# Changing a nanobody against a NigD-like protein

The target is a NigD-like C-terminal beta sandwich domain-containing protein from Bacteroidota.

Target sequence, possibly a single domain: MKKITTSLFLFGAAILSLTVTSCNRWLNPGPETYATWATLAISDPYGDMSSSPYYFITDDTLLFYPMNHSSVNTEFKAVAGQRLILYYTDYESPEGAKSYTLVDNSHIRYINIVQMQLMATREIVKTSQPDTLGTDAIDPQYIWFGGGVFGTSRYLNMQLFLHAMDPEAHTFNLAHDLNRESPLEDGYYFLELRHDAHHDPEFVDYTAMLSFLLEGDCIEEGVKGLKIKVRTNNQGTKVYTFDYPKN

Starting nanobody, numbered sequentially: DVQLVESGGGLVQPGGSLRLSCAASGFTLSDYEMGWFRQAPGKEREFIGAIAGRLGNKYYADSEQGRFTISRDNSKNTLYLQMNSLRPEDTAVYYCAKGPRGFYGSLFDEYYDYWGQGTLVTVSS

The predicted pose of the binder on its target:
């Protein structure tokens, strides 16, 4: 397993909601902190107001330019395509009017980095023996597309409910069964979310966070999206259908 | 104030179609996860599908089997559910719901914090 330990991350129930209540403002006197999934991209440092050598493409297609990039640890190396969770605040200009008022380019926001939590990218496994990737149940919490960088690359992202004693012992794969007569069902590329607990007992609640690069035949012209088969703990086997985003 | 107002329900014959609307106010619909749910008499509330964020991720529960389509018109701040090939078992009160900010796909109704009053759909011959 390529260093995917950050993909099995302990995460609170809500990422953002605690910082929006007025009663929490006194306990957290700084700017409201947000979190988002993003992909790092390399920028021309003279191409925007931040002068940053990198920016973030959020999973909701916004471009976040860090104004405090010079305050980040000098040993940080920006790598194009790095998936991450970005913790940030809105940039507030000390010199006047609201600095976050969008001009003609409504996709751009200037932000301050609070924390970057790096994540590994996984690939779809094509196999004629999908059961070797595990048959244990898993309950998805969130599944979405996002984080694509220019052109054909797309990510399928997941947060899963995980009950584990040792969350690092668990493996997760998104499998395409080569025994299928057709790779598509009703125009959707068919996948299975596979979980192998390796006999780890259920104990404490965790959130598993996964990002899968979608490439090759699943993104060919004419594919409507994905069908993802999941064995759930209490509701049997479910198939979730996801349309690829369209403009 | 956040408000969600469903409309478009009514009586329809089996095999017919209906388009439900959900007019949203007090927030920008495209910034949030928006879902459609239904509750038949004597049954638990059932997820139908959702659309989330500026990217417009769409996802659907298995049970409708391709008969329903979610859409939105951001200029009107309105969510839609197009229902085709209706069956008597589709008879229910249909709700739109507002979930968390962002692009997440919630698969559970506990993550939706605002709900409309519902609109009744009756499918009968």
């Amino acid at each position: 397993m390529k260093k995917i330990t950050t993909s099995l991350f302990l995460f609170g129930a809500a990422i953002l909601s605690l910082t929006v209540t007025s009663c929490n403002r006194w306990l957290n006197p700084g700017p409201e902190t947000y979190a988002t999934w993003a992909t790092l991209a390399i920028s021309d440092p003279y191409g925007d107001m931040s002068s940053s050598p990198y920016y973030f493409i959020t999973d909701d297609t916004l471009l976040f330019y860090p104004m405090n990039h010079s305050s980040v640890n000098t040993e940080f190396k920006a790598v194009a395509g790095q998936r991450l969770i970005l913790y940030y605040t809105d940039y507030e200009s000390p010199e006047g009017a609201k600095s976050y008022t969008l001009v003609d380019n409504s996709h751009i926001r200037y932000i301050n980095i609070v924390q970057m939590q790096l994540m590994a990218t996984r690939e779809i496994v094509k196999t004629s023996q999908p059961d070797t990737l595990g048959t244990d149940a898993i309950d998805p919490q969130y599944i979405w597309f996002g984080g694509g960088v220019f052109g054909t690359s797309r990510y399928l992202n997941m947060q899963l409910f995980l009950h584990a004693m040792d969350p690092e012992a668990h493996t997760f794969n998104l499998a395409h069964d080569l025994n299928r007569e057709s790779p598509l069902e009703d125009g959707y590329y068919f996948l299975e979310l596979r979980h192998d607990a390796h006999h780890d007992p259920e104990f404490v609640d965790y959130t598993a966070m996964l990002s899968f690069l979608l490439e090759g035949d699943c993104i060919e012209e004419g594919v409507k999206g994905l069908k993802i088969k999941v064995r759930t703990n209490n509701q049997g086997t479910k198939v979730y259908t996801f349309d690829y985003p369209k403009n | 104030d956040v408000q969600l107002v469903e409309s478009g329900g009514g009586l329809v014959q089996p095999g017919g179609s209906l388009r439900l609307s959900c007019a949203a106010s007090g927030f920008t619909l495209s910034d949030y996860e928006m879902g459609w749910f239904r509750q038949a008499p004597g049954k638990e509330r059932e997820f139908i599908g959702a659309i989330a964020g500026r990217l417009g991720n769409k996802y659907y529960a298995d049970s409708e089997q391709g008969r329903f389509t979610i859409s939105r018109d951001n200029s009107k701040n309105t969510l839609y559910l197009q229902m085709n090939s209706l069956r008597p078992e589709d008879t229910a009160v249909y709700y739109c719901a507002k979930g968390p900010r962002g692009f997440y796909g919630s698969l559970f109704d506990e993550y939706y914090d605002y709900w409309g009053q519902g609109t009744l759909v009756t499918v009968s011959s």

Every structure and outcome here comes from computation, and none has been measured in an assay.

## Hydrophobic contacts in CDR2 and CDR3

Q: Binder L55 rests against target T61 and P245, and its backbone hydrogen-bonds to target D60. Does L55F weaken or strengthen binding?

A: It weakens predicted binding, and the starting design remains the incumbent, the best so far. The variant has no reliable pose. A rigid ring may fit poorly where leucine sits.

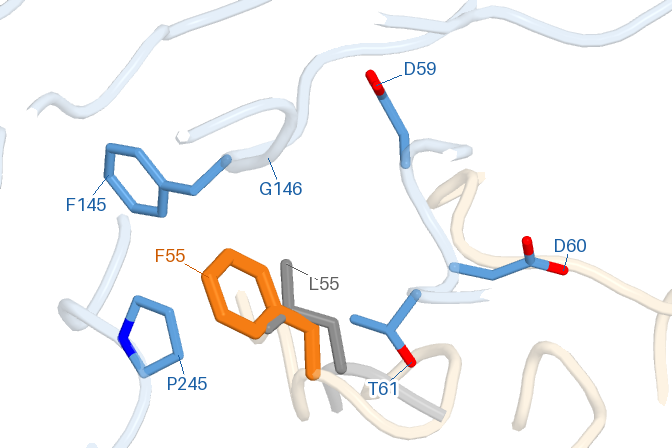
L55F near target D60, T61 and P245, with the old side chain gray, the new one orange and target residues blue. The close-ups each come from a single predicted structure, whose polar contacts are dashed; the text goes by what most predictions agree on, which may be fewer bonds.

Q: Binder Y104 lies against target W37, Y142 and W144. Does Y104P make a better binder?

A: No, it is predicted to make a worse one and is dropped. The complex cannot be modelled with confidence. Proline probably sacrifices aromatic packing and may also distort CDR3.

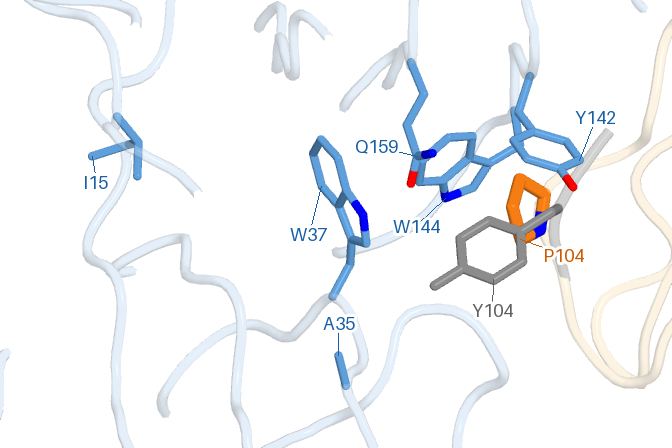
Y104P beside target W37, Y142 and W144.

Q: Binder K58 pairs backbones with target D243. In CDR3, F103 touches target D59, D60 and W144, F108 touches target F161, and Y111 hydrogen-bonds to target Q141. What happens to binding with K58T, F103Q, F108N and Y111A together?

A: Predicted binding improves greatly, and all four changes enter the incumbent. Binder T58 keeps the pairing and adds a hydrogen bond to target D243. Binder Q103 bonds to the target backbone at D59 and F145, binder N108 does so at P140, and binder A111 grazes target Y142.

Elsewhere, binder D62 gains backbone pairing with target V239, while binder R54 releases target D60. Polar side chains that satisfy exposed backbone groups may explain the gain, but no single change can take the credit.

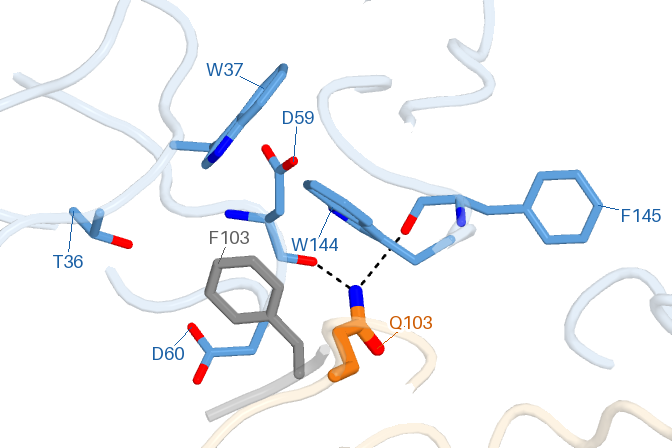
F103Q among target D59, D60, W144 and F145.

## Around target residues 140 to 145

Q: Binder A52, in CDR2, has no lasting target contact. True or false: the A52Q variant binds less tightly than the incumbent.

A: False; it is predicted to bind more tightly, and A52Q is kept. The glutamine brushes target I143, W144 and F145, while binder Q103 loses its bond to target D59. The longer side chain may fill a gap, though such light contacts explain little.

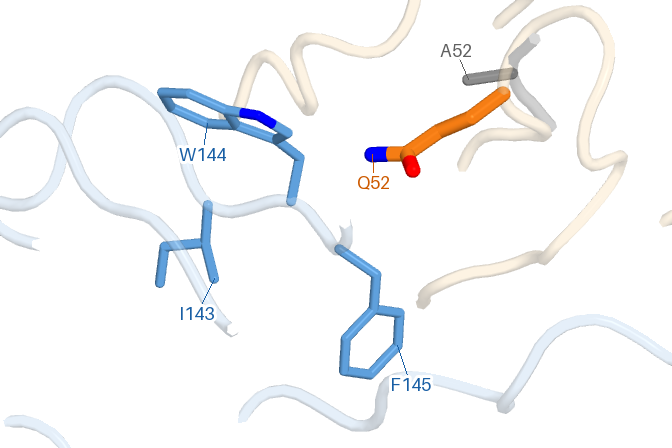
A52Q beside target I143, W144 and F145.

Q: Binder R54 now hydrogen-bonds to target H107, and binder N57 touches target P245. Binder G105 and L107 pair backbones with target I143 and Q141 respectively, and the leucine also lies against target P140, I143 and Y240. Do R54K, N57R, G105I and L107F together weaken or strengthen binding?

A: They sharply weaken it in the prediction and are discarded. No dependable pose emerges. Added bulk could disrupt CDR3's backbone pairing, but the four effects cannot be separated.

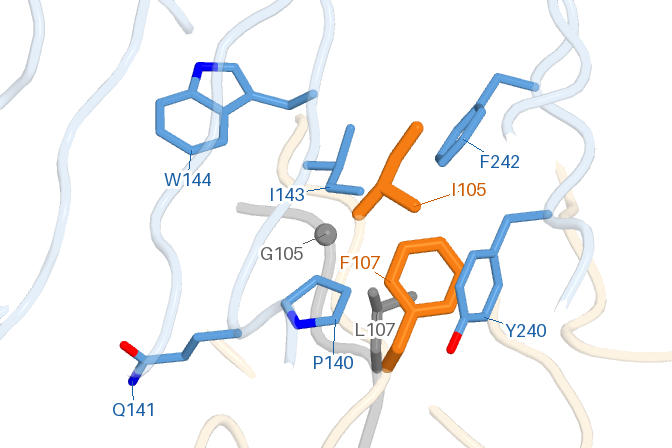
L107F and G105I near target P140, Q141, I143 and Y240.

Q: Binder N57 sits against target P245. Does N57Y make a better binder?

A: No, it is predicted to make a far worse one, so N57 stays. The tyrosine reaches target F145, Y244 and P245, but binder L55 loses its contact with that proline. The ring may crowd out a more useful neighbour.

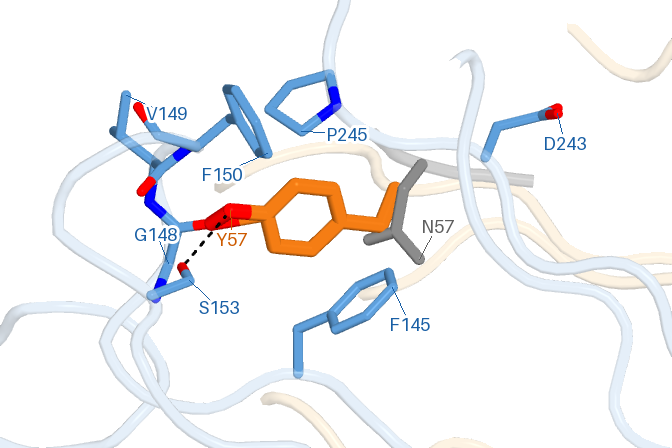
N57Y near target F145, D243 and P245.

Q: Binder A111 rests on target Y142. What happens to binding with A111P?

A: It is expected to stay level, and the incumbent stands. Proline touches the same tyrosine, so a compact side chain may suffice. Binder D62 loses its pairing with target V239 and binder Y104 leaves target W37, at no evident net cost.

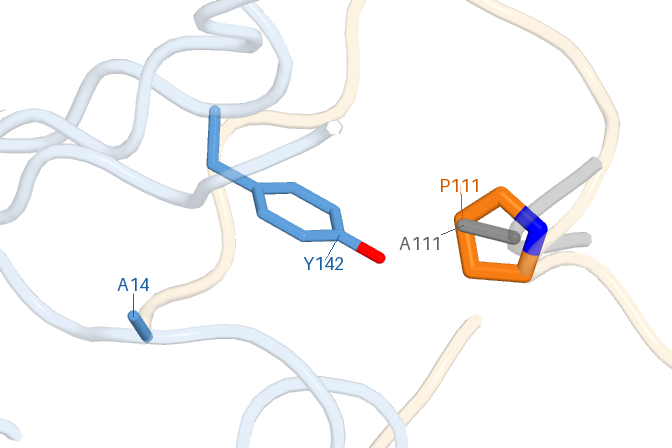
A111P beside target Y142.

Q: Binder L107 nestles among target P140, Q141, I143 and Y240. True or false: the L107N variant binds less tightly than the incumbent.

A: True; computed binding is much weaker, and leucine stays. The variant cannot be placed reliably. Asparagine is similar in size but polar, which suggests that this patch needs a hydrophobic partner.

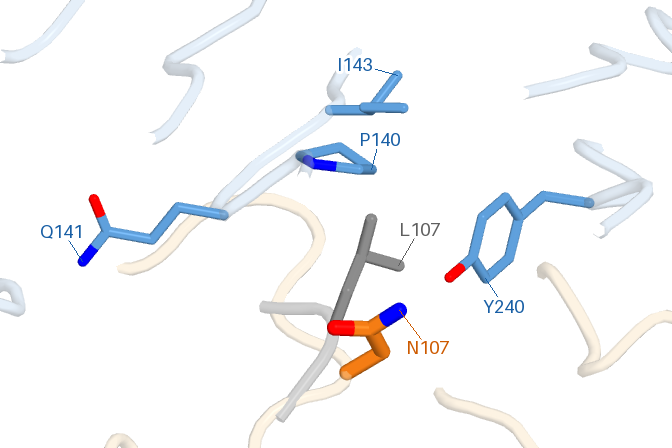
L107N overlaid on the incumbent's pose, with target P140, Q141, I143 and Y240.

## Along CDR3 and beside the target's D60 loop

Q: Binder R101 makes no consistent target contact in the incumbent. Does R101P weaken or strengthen binding?

A: Neither; predicted binding is steady, and R101 is retained. Proline also stays clear of the target, which probably explains the indifference in this pose.

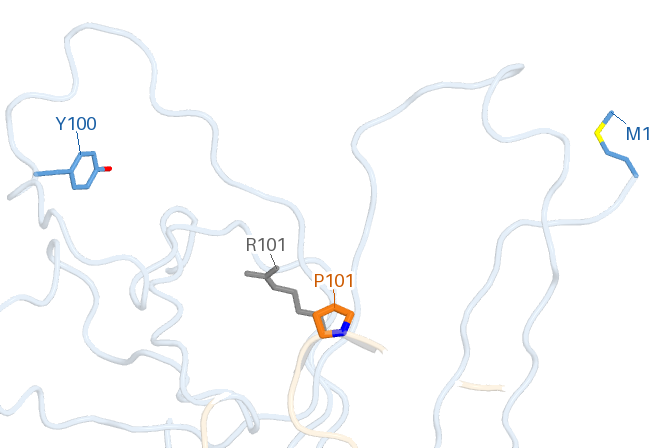
R101P with target M1 and Y100.

Q: Binder R54 bonds to target H107, and binder L55 touches target P245. In CDR3, Q103 meets target D59 and D60, and A111 meets target Y142. Do R54S, L55F, Q103W and A111L make a better binder?

A: No, a far worse one by prediction, and none is kept. There is no trustworthy pose to interpret. L55F is unfavorable alone in step 1 and may contribute, but the other changes could matter too.

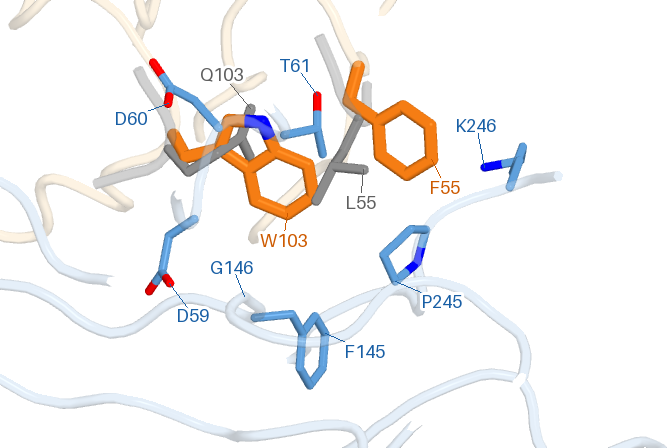
Q103W and L55F near target D59, D60, F145 and P245.

Q: Binder S106 leans on target Y142. What happens to binding with S106G?

A: Modelled binding improves, and S106G joins the incumbent. Glycine only skims target Q141 and Y142, but the pose shifts. Binder Q52 bonds to the backbone of target F145, and binder R54 regains its backbone bond to target D60 and touches target L62. Binder Y104 loses target W37. Glycine's small size and flexibility may let both loops settle more favorably.

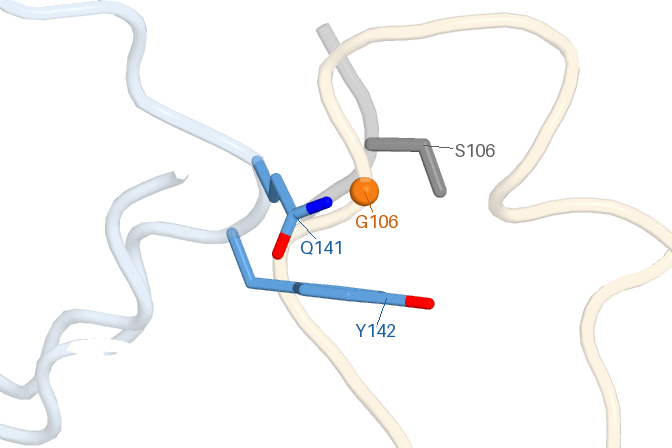
S106G beside target Q141 and Y142.

Q: Binder R54 contacts target D60, L62 and H107, and binder L55 contacts target D60, F145 and P245. Binder T58 bonds to target D243, while binder G102 grazes target A35 and T36. True or false: a variant with R54K, L55D, T58V and G102H binds less tightly than the incumbent.

A: True, it is predicted to bind less tightly and is set aside. In a shifted pose, binder K54 and H102 hydrogen-bond to target T61 and D60 respectively. However, binder D55 has no stable contact, and binder V58 scarcely reaches target D243. Losing leucine's packing and threonine's bonds plausibly outweighs the gains, though no change is isolated.

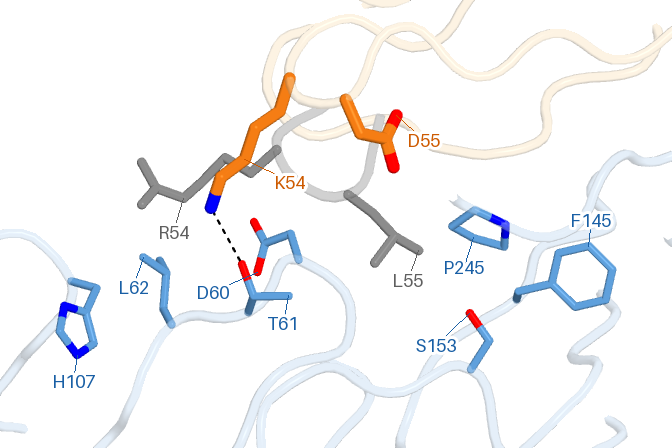
R54K and L55D near target D60, T61, H107 and P245.

## The middle of CDR3 and the backbone pairings

Q: Binder G105 shares a backbone hydrogen bond with target I143. Does G105T weaken or strengthen binding?

A: It greatly weakens predicted binding, so glycine stays. No convincing pose is found. A branched side chain may obstruct the close approach or backbone shape that pairing requires.

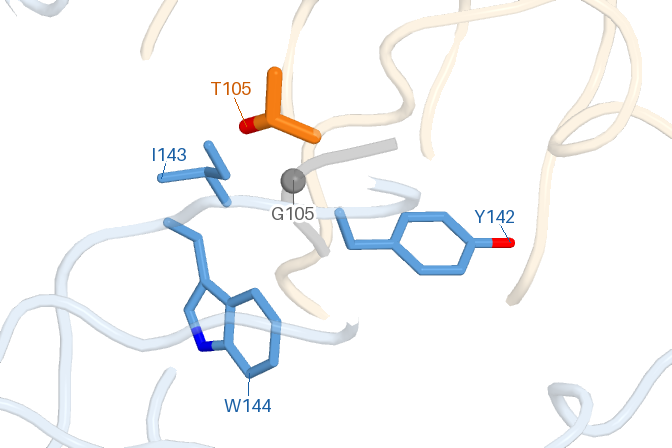
G105T beside target Y142, I143 and W144.

Q: Binder G102 lightly touches target A35 and T36. Does G102V make a better binder?

A: No, predicted binding is about the same, and the incumbent stands. Valine settles against target T36, suggesting that there is room here but little reward for filling it.

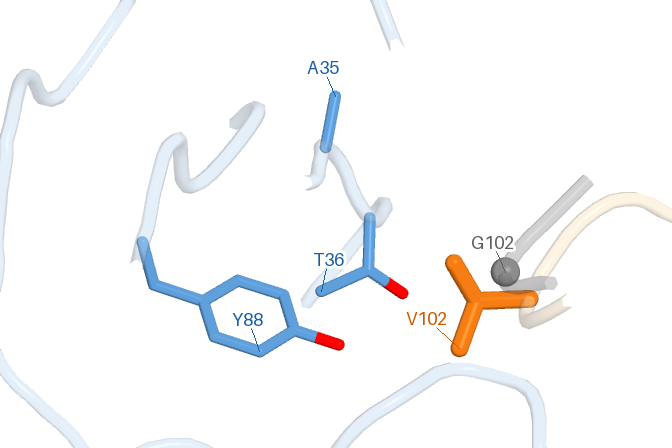
G102V near target A35, T36 and Y88.

Q: Binder L55 lies against target F145 and P245, and binder T58 bonds to target D243. In CDR3, G105 pairs with target I143, and A111 touches target Y142. What happens to binding with L55F, T58N, G105H and A111V?

A: Predicted binding deteriorates severely, and the changes are dropped. The pose moves. Binder H105 keeps the pairing and presses against target I143, W144 and F242, while binder V111 meets target Q141 and Y142. Yet binder F55 disengages, and binder N58 hardly reaches target D243. Extra CDR3 packing may come at CDR2's expense, although the cause cannot be assigned to one change.

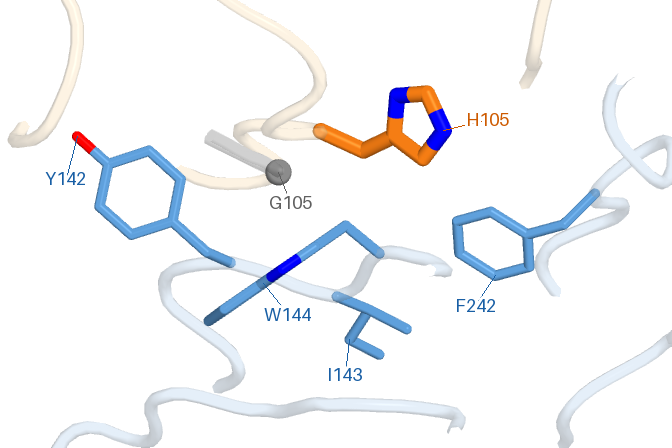
G105H among target Y142, I143, W144 and F242.

## The whole interface

The best design carries A52Q, K58T, F103Q, S106G, F108N and Y111A. Its interface is modelled with confidence, and its predicted binding is far better than the starting design's.

Final sequence: DVQLVESGGGLVQPGGSLRLSCAASGFTLSDYEMGWFRQAPGKEREFIGAIQGRLGNTYYADSEQGRFTISRDNSKNTLYLQMNSLRPEDTAVYYCAKGPRGQYGGLNDEAYDYWGQGTLVTVSS

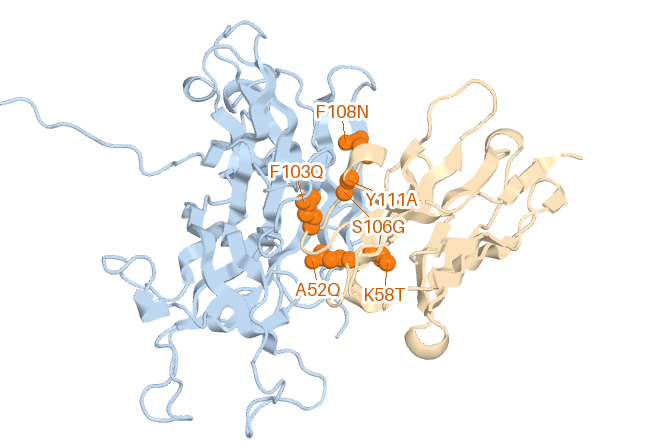
The final complex, with the target pale blue, the binder pale orange and side chains that differ from the start as orange spheres.

The predictions favor a binder that pairs its backbone with the target's strands. Binder T58, Y60 and D62 run along target D243, T241 and V239, while binder G105 and L107 pair with target I143 and Q141.

Around that pairing, they favor hydrophobic packing from binder L55 on target F145 and P245, binder L107 on target I143 and Y240, and the ring of binder Y104 on target W144. They also favor glycine at binder positions 105 and 106, and a glutamine at 52 that reaches the target backbone. The binder's polar T58, Q103 and N108 and small A111 are supported only as a group.

Binder positions 102 and 111 tolerate valine and proline respectively. Position 101 tolerates proline in an earlier pose, but R101 ends up in a salt bridge with target D90, so that freedom may not persist. In the binder, the predictions argue against phenylalanine at 55, tyrosine at 57, proline at 104, larger residues at 105 and a polar replacement for L107.